A nanobody against a bacterial addiction module toxin

A phenylalanine in the last helix of this bacterial addiction module toxin marks the binding site, surrounded by further nonpolar side chains and loop backbone available for hydrogen bonding.

Target sequence: MYQVKFTSAFKKSYKRIKKRGLEMALLDEVIEKLRLGQTLEEKYRDHELKGNFVGFRECHIKPDWLLIYLIEDDILTLTLADTGSHADLFKM

Starting nanobody: QVQLQESGGGLVQAGGSLRLSCAASGNTSSINIMGWYRQAPGKEREFVAGILDVSTEYADSVKGRFTISRDNAKNTVYLQMNSLKPEDTAVYYCAALVLRLDQTYWGQGTQVTVSS

Here is the predicted structure of the unmutated complex.
């Protein structure tokens, strides 16, 4: 079981996609699975990121809806780094 | 930890072109997302173009006219601006997001002025 942290980027993206009317329950379900340390089902296409994102993971809430996150087992922390479409990730 | 320096701004006639550069220094390997933003007088800062790995995104107002690119060896991001219009007049800022630090770094901006 992990403690959940949110980046400022994640909070901004979350509010934006919520206003757009996306089904936030889908995101919340995945976050809860990650918080509990569960392995995500194959449909979420959970994987490690490379390059500038080393250490981060990405999963797909939907094909066009990403969740970028980081798990630090040594401090039992799940950091929600960003979410939304690629366009949403650029809206700083 | 990260410093950004924009260059390439100036005065240009409508229909002209400019190429902006944003050189990053410091802990550049930690940068996840880079982008260009602009702010005209009396208006809010708005997104122009961004790059994440090999994916790019553009504001609707600049699609087909502006191109963002990156040179990883030089830690530099470029914005090629073609077919410039007076409404493109603004201060253009480069920004970099470092997710591990929950930090956004901004350059000081470069003025672009498009005369009719």
């Amino acid at each position: 079981m992990y403690q959940v942290k949110f980046t400022s980027a994640f909070k901004k993206s979350y509010k934006r996609i919520k206003k757009r009317g996306l089904e936030m329950a889908l995101l919340d379900e995945v976050i809860e699975k990650l918080r509990l340390g569960q392995t995500l089902e194959e449909k979420y296409r959970d994987h490690e990121l490379k390059g500038n994102f080393v250490g981060f993971r990405e999963c797909h809430i939907k094909p066009d809806w990403l969740l970028i996150y980081l798990i630090e087992d040594d401090i039992l922390t799940l950091t929600l780094a960003d979410t939304g479409s690629h366009a949403d990730l650029f809206k700083m | 930890q990260v410093q950004l320096q924009e260059s390439g701004g100036g005065l240009v006639q409508a229909g002209g072109s400019l190429r902006l550069s944003c050189a990053a220094s410091g802990n550049t390997s930690s940068i996840n997302i880079m982008g260009w933003y602009r702010q005209a007088p009396g208006k809010e800062r708005e997104f122009v173009a961004g790059i994440l790995d090999v994916s790019t995104e553009y504001a609707d107002s600049v699609k087909g006219r502006f191109t963002i690119s990156r040179d990883n060896a030089k830690n530099t991001v470029y914005l090629q601006m073609n077919s410039l219009k007076p409404e493109d007049t603004a201060v253009y800022y480069c920004a970099a997001l470092v997710l591990r630090l929950d930090q956004t770094y901004w350059g000081q901006g470069t003025q672009v002025t498009v005369s009719s």

All structures and outcomes here are computer predictions, and none has been checked by experiment. Residues are numbered sequentially along each chain, without an antibody numbering scheme. Every swap is in the nanobody, and each mutant is built on and compared with the reference, the best design so far.

Mutant 1. With leucine in place of Ile51, computed binding is essentially unchanged. Either isomer only grazes the toxin's Phe90 from this CDR2 position, so little is at stake. The starting design remains the reference.

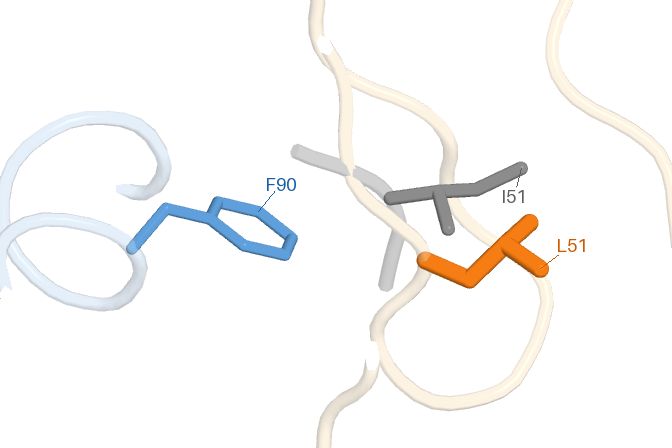
Leucine in place of Ile51 near Phe90, with the old side chain gray, the new one orange and toxin residues blue. These views use one predicted model apiece and draw its polar contacts as dashes; the text goes by what most predictions agree on, which may be fewer bonds.

Mutant 2. Tyrosines in place of Ile33 and Leu97, with lysine in place of Asp102, come out behind in the prediction. In the reference, Ile33 (CDR1) lies against the toxin's Leu89, Phe90 and Met92, Leu97 (CDR3) meets that same methionine, and Asp102 (CDR3) hydrogen-bonds to the toxin's Ser8. The mutant cannot be placed reliably, so crowding by the rings and the reversed charge are only possible causes.

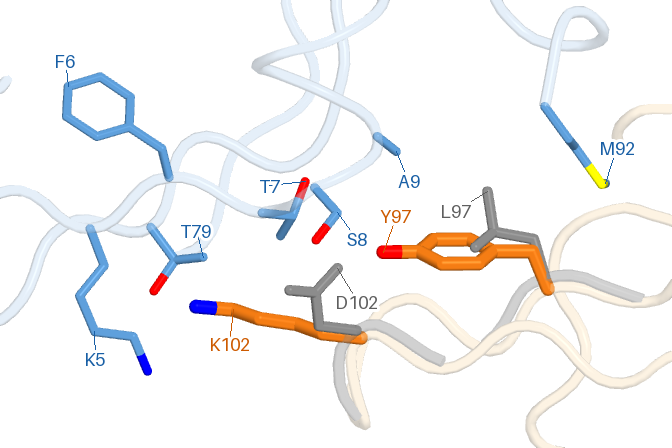
Lysine at 102 and tyrosine at 97, laid onto the reference pose near toxin Thr7, Ser8 and Met92.

Mutant 3. Arginine in place of Gly50 and histidine in place of Leu99 send computed binding sharply down. Gly50 sits at the edge of the toxin's Phe90, while Leu99 in CDR3 rests on its Phe53, Phe56 and Ala81. No dependable pose emerges. Arginine may lack room, or histidine may be too polar for that patch.

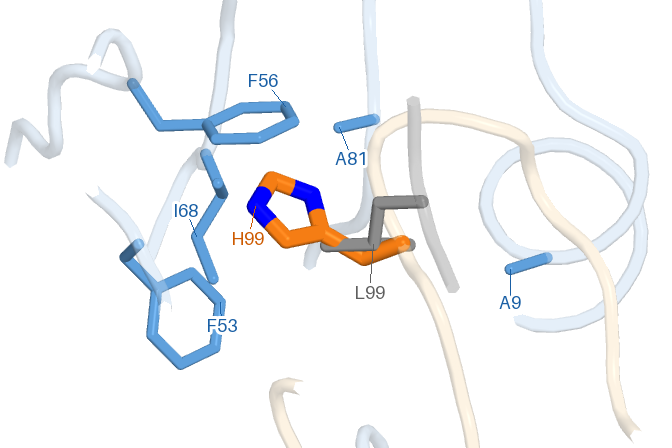
Histidine in place of Leu99, laid onto the reference pose near toxin Phe53, Phe56 and Ala81.

Mutant 4. Phenylalanine in place of Met34 leaves the prediction about level and is not kept. Both side chains make only marginal contact with the toxin's Phe90, suggesting that this CDR1 position contributes little directly.

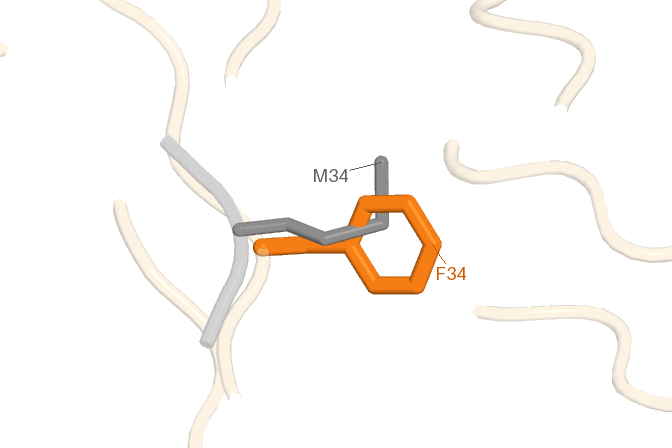
Phenylalanine in place of Met34, with no toxin residue close enough to draw.

Mutant 5. With phenylalanine in place of Leu99, computed binding goes up. The ring keeps leucine's contacts with the toxin's Phe53, Phe56 and Ala81 and also reaches its Asp82. A larger, flat side chain probably fills this aromatic patch better. This mutant becomes the reference.

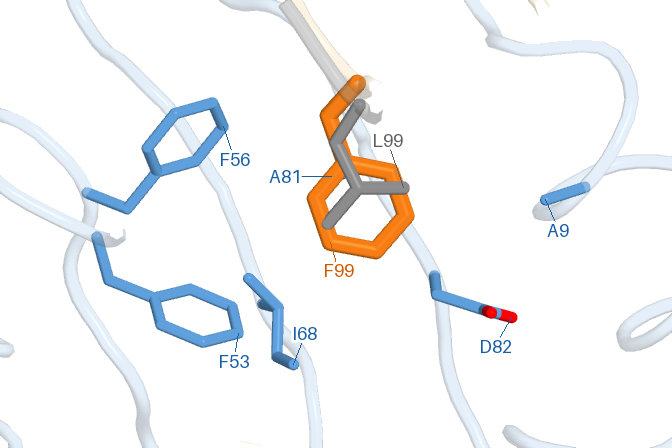
Phenylalanine in place of Leu99 among toxin Phe53, Phe56, Ala81 and Asp82.

Mutant 6. Asparagine in place of Ser55, together with tyrosine in place of Phe99, comes out ahead in the prediction. Tyrosine preserves the ring contacts and adds a hydrogen bond to the toxin's Asp82, while Asn55 in CDR2 merely brushes its His86. The new bond is a plausible cause, though the swaps are not separated. Both pass into the reference.

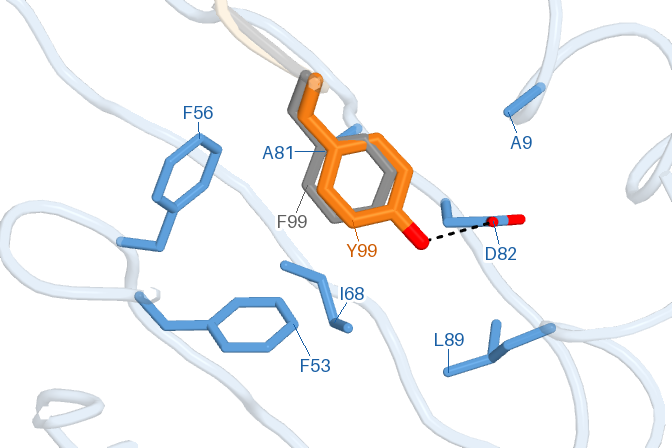
Tyrosine in place of Phe99 beside toxin Phe53, Phe56 and Asp82.

Mutant 7. Computed binding rises with lysine in place of Ile33, leucine in place of Ile51 and phenylalanine in place of Tyr99. Where isoleucine offered only nonpolar contact, lysine forms a salt bridge with the toxin's Asp82 and hydrogen bonds to the backbone of its Leu89 and Lys91, while still touching Met92. Position 99 gives up its bond to that aspartate, and 51 stays peripheral. Lysine seems the likeliest contributor, but the three swaps are judged together, and all enter the reference.

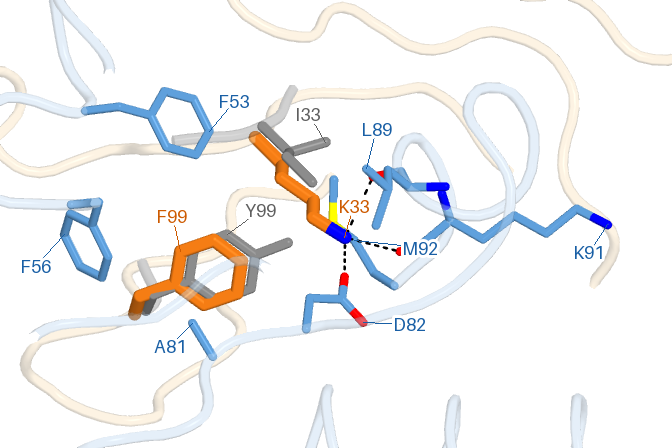
Lysine at 33 and phenylalanine at 99 around toxin Asp82, Leu89 and Lys91.

Mutant 8. Isoleucine in place of Leu51, serine in place of Asn55 and asparagine in place of Asp102 fall behind in the prediction. The first two swaps leave their contacts as they were. Asn102 retains the hydrogen bonds to the toxin's Ser8 but fits against it less closely, and bonds from elsewhere in the nanobody to the toxin's Asn52 and Val54 disappear. The binder may have shifted slightly, though no single swap can be blamed.

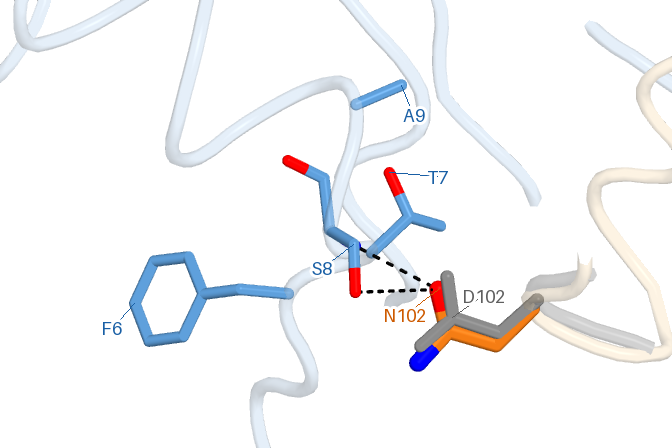
Asparagine in place of Asp102 beside toxin Thr7 and Ser8.

Mutant 9. Methionine in place of Leu52 makes no clear difference to computed binding, and the reference stands. Flexible and nonpolar, it covers the same toxin residues as leucine does from this CDR2 position: Phe53, Leu89 and Phe90.

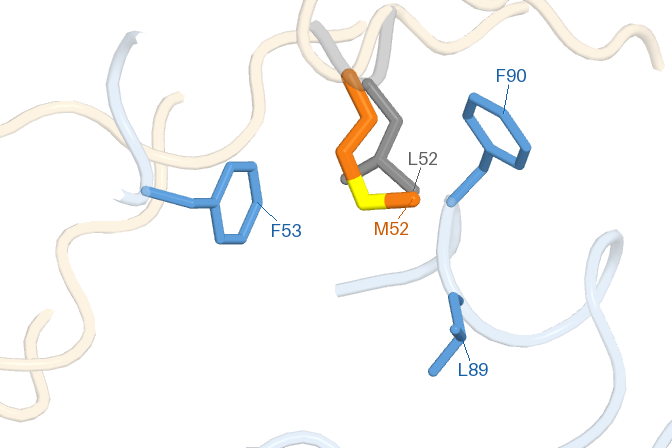
Methionine in place of Leu52 against toxin Phe53, Leu89 and Phe90.

Mutant 10. Tyrosine in place of Arg100 comes out far behind in the prediction. From CDR3, arginine lies along the toxin's Phe56 and Leu70 and hydrogen-bonds to the backbone of its Val54. Tyrosine keeps only a faint touch on Phe56. A rigid ring apparently cannot replace a long, flexible chain with a polar tip here.

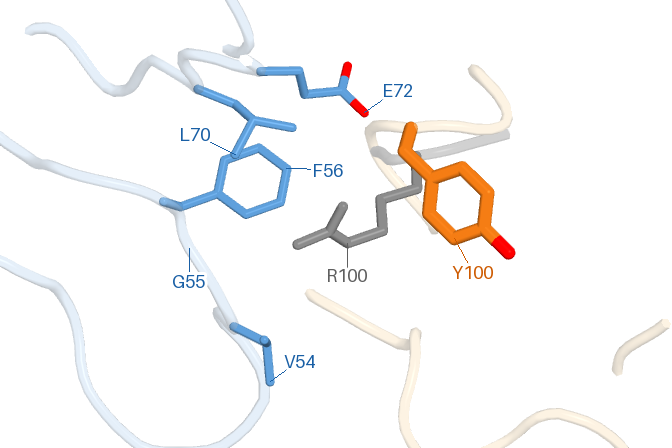
Tyrosine in place of Arg100 near toxin Val54, Phe56 and Leu70.

Mutant 11. With valine in place of Leu52, computed binding holds roughly steady, so leucine stays. The shorter side chain loses the toxin's Leu89 but keeps its Phe53 and Phe90, which seems sufficient. A backbone hydrogen bond from the nanobody's Asn32 to the toxin's Asn52 also goes, without evident cost.

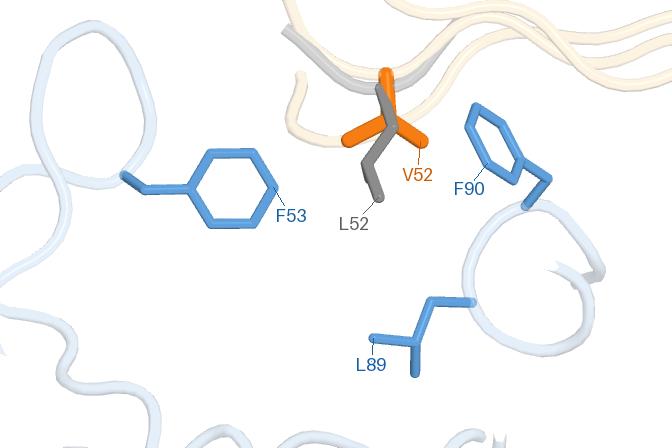
Valine in place of Leu52 near toxin Phe53, Leu89 and Phe90.

Mutant 12. Lysine in place of Leu51, phenylalanine in place of Leu52 and serine in place of Thr56 bring computed binding steeply down. Phe52 meets the same toxin residues as leucine, and positions 51 and 56 remain on the fringe of the toxin's Phe90. The Asn32 backbone bond is lost, but mutant 11 tolerates that, so the contacts do not explain the drop.

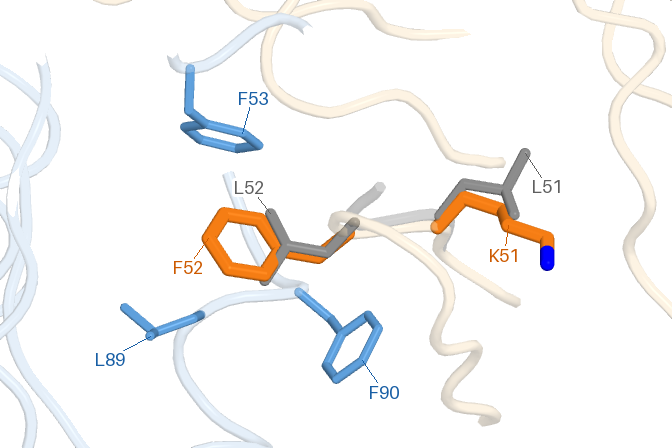
Phenylalanine at 52 and lysine at 51 near toxin Phe53, Leu89 and Phe90.

Mutant 13. Alanine in place of Lys33 puts the design far behind in the prediction. A methyl group can supply neither the salt bridge to the toxin's Asp82 nor the bonds to its backbone, and the complex is no longer modelled with confidence. This lone swap shows how much the reference depends on its lysine.

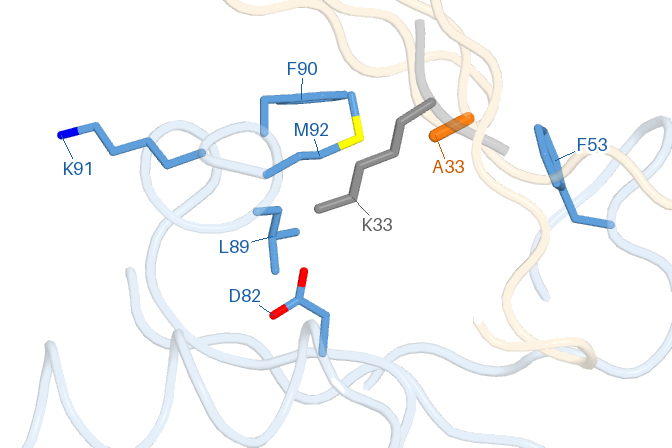
Alanine in place of Lys33 near toxin Asp82, Leu89, Lys91 and Met92.

Mutant 14. Computed binding goes down with tyrosine in place of Leu52, histidine in place of Thr56 and leucine in place of Glu57, all in CDR2. Tyrosine keeps the old partners, histidine stays peripheral, and Leu57 touches the toxin's Ala87 as well as Phe90. The nanobody's Thr104 loses the toxin's Met92, and the Asn32 backbone bond goes again. The added bulk may disturb the fit, but the cause is unresolved.

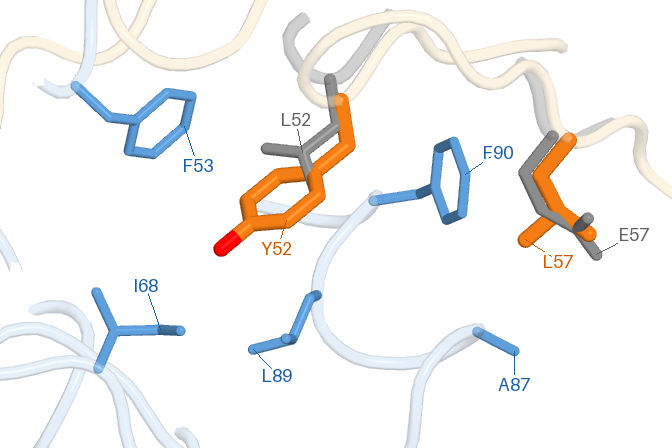
Tyrosine at 52 and leucine at 57 near toxin Phe53, Ala87 and Phe90.

Mutant 15. Serine in place of Asn32, asparagine in place of Lys33 and tryptophan in place of Leu52 finish well behind in the prediction. In the reference these positions hold the toxin's Asn52, Asp82 and Phe53, among others, whereas the mutant's placement is too uncertain to read. Given mutant 13, losing lysine could be enough, although the other swaps may contribute.

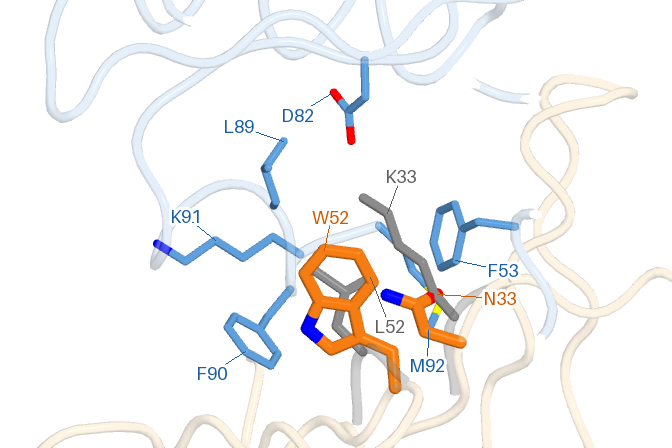
Tryptophan at 52 and asparagine at 33, laid onto the reference pose near toxin Phe53, Asp82 and Phe90.

Mutant 16. Threonine in place of Ile31 and tryptophan in place of Thr56 lower computed binding. Position 31 in CDR1 still hydrogen-bonds through its backbone to the toxin's Asn52, and tryptophan hardly reaches the toxin's Phe90. The contacts offer no explanation.

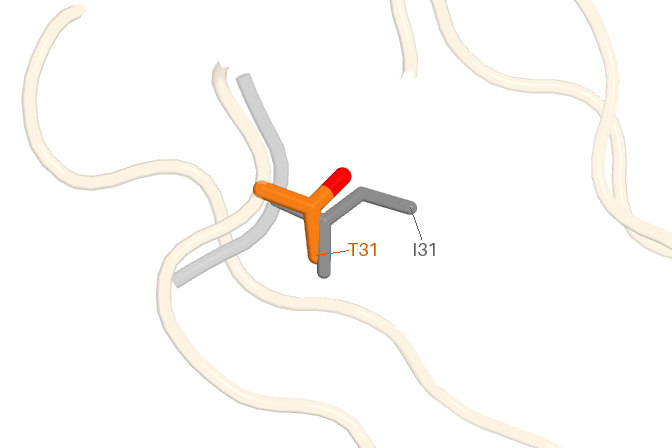
Threonine in place of Ile31, with no toxin residue close enough to draw.

Mutant 17. With leucine in place of Asn32 and valine in place of Leu51, computed binding drops a long way. Leu32 touches the toxin's Phe53 and Phe56, but the hydrogen bonds from positions 31 and 32 to its Asn52 vanish. The nanobody's Leu52 and Leu97 lose contacts too. Since Val51 remains marginal, the missing asparagine is the likelier cause, though it is not tested alone.

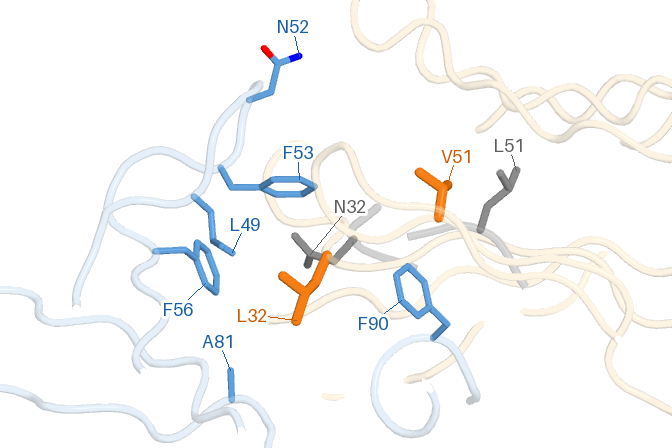
Leucine at 32 and valine at 51 near toxin Asn52, Phe53, Phe56 and Phe90.

The best design overall is mutant 7, which differs from the start by Lys33, Leu51, Asn55 and Phe99. It comes out far ahead of the starting nanobody in the prediction, with a confidently modelled interface.

Final nanobody: QVQLQESGGGLVQAGGSLRLSCAASGNTSSINKMGWYRQAPGKEREFVAGLLDVNTEYADSVKGRFTISRDNAKNTVYLQMNSLKPEDTAVYYCAALVFRLDQTYWGQGTQVTVSS

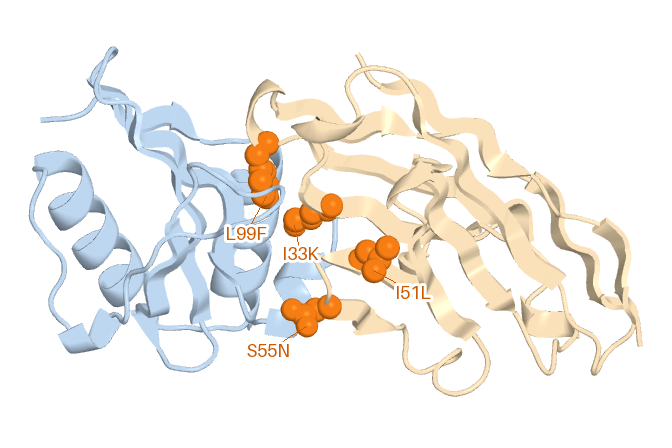
The final complex, with the toxin pale blue, the nanobody pale orange and side chains that differ from the start as orange spheres.

For this target, the predictions favor nonpolar cover over the toxin's Phe53, Phe56, Phe90 and Met92, bordered by polar anchors. On the nanobody, they favor lysine at 33 to meet the toxin's Asp82 and nearby backbone, phenylalanine or tyrosine at 99, and arginine at 100 to reach the backbone of the toxin's Val54. Position 52 accepts leucine, methionine or valine. Asn32 and Asp102, which bond to the toxin's Asn52 and Ser8, look worth keeping, although they change only alongside other swaps.

The clearest things to avoid are shortening Lys33 to alanine and replacing Arg100 with tyrosine. Aromatic residues at 52 are also suspect, since they appear only in combinations that lose ground in the prediction.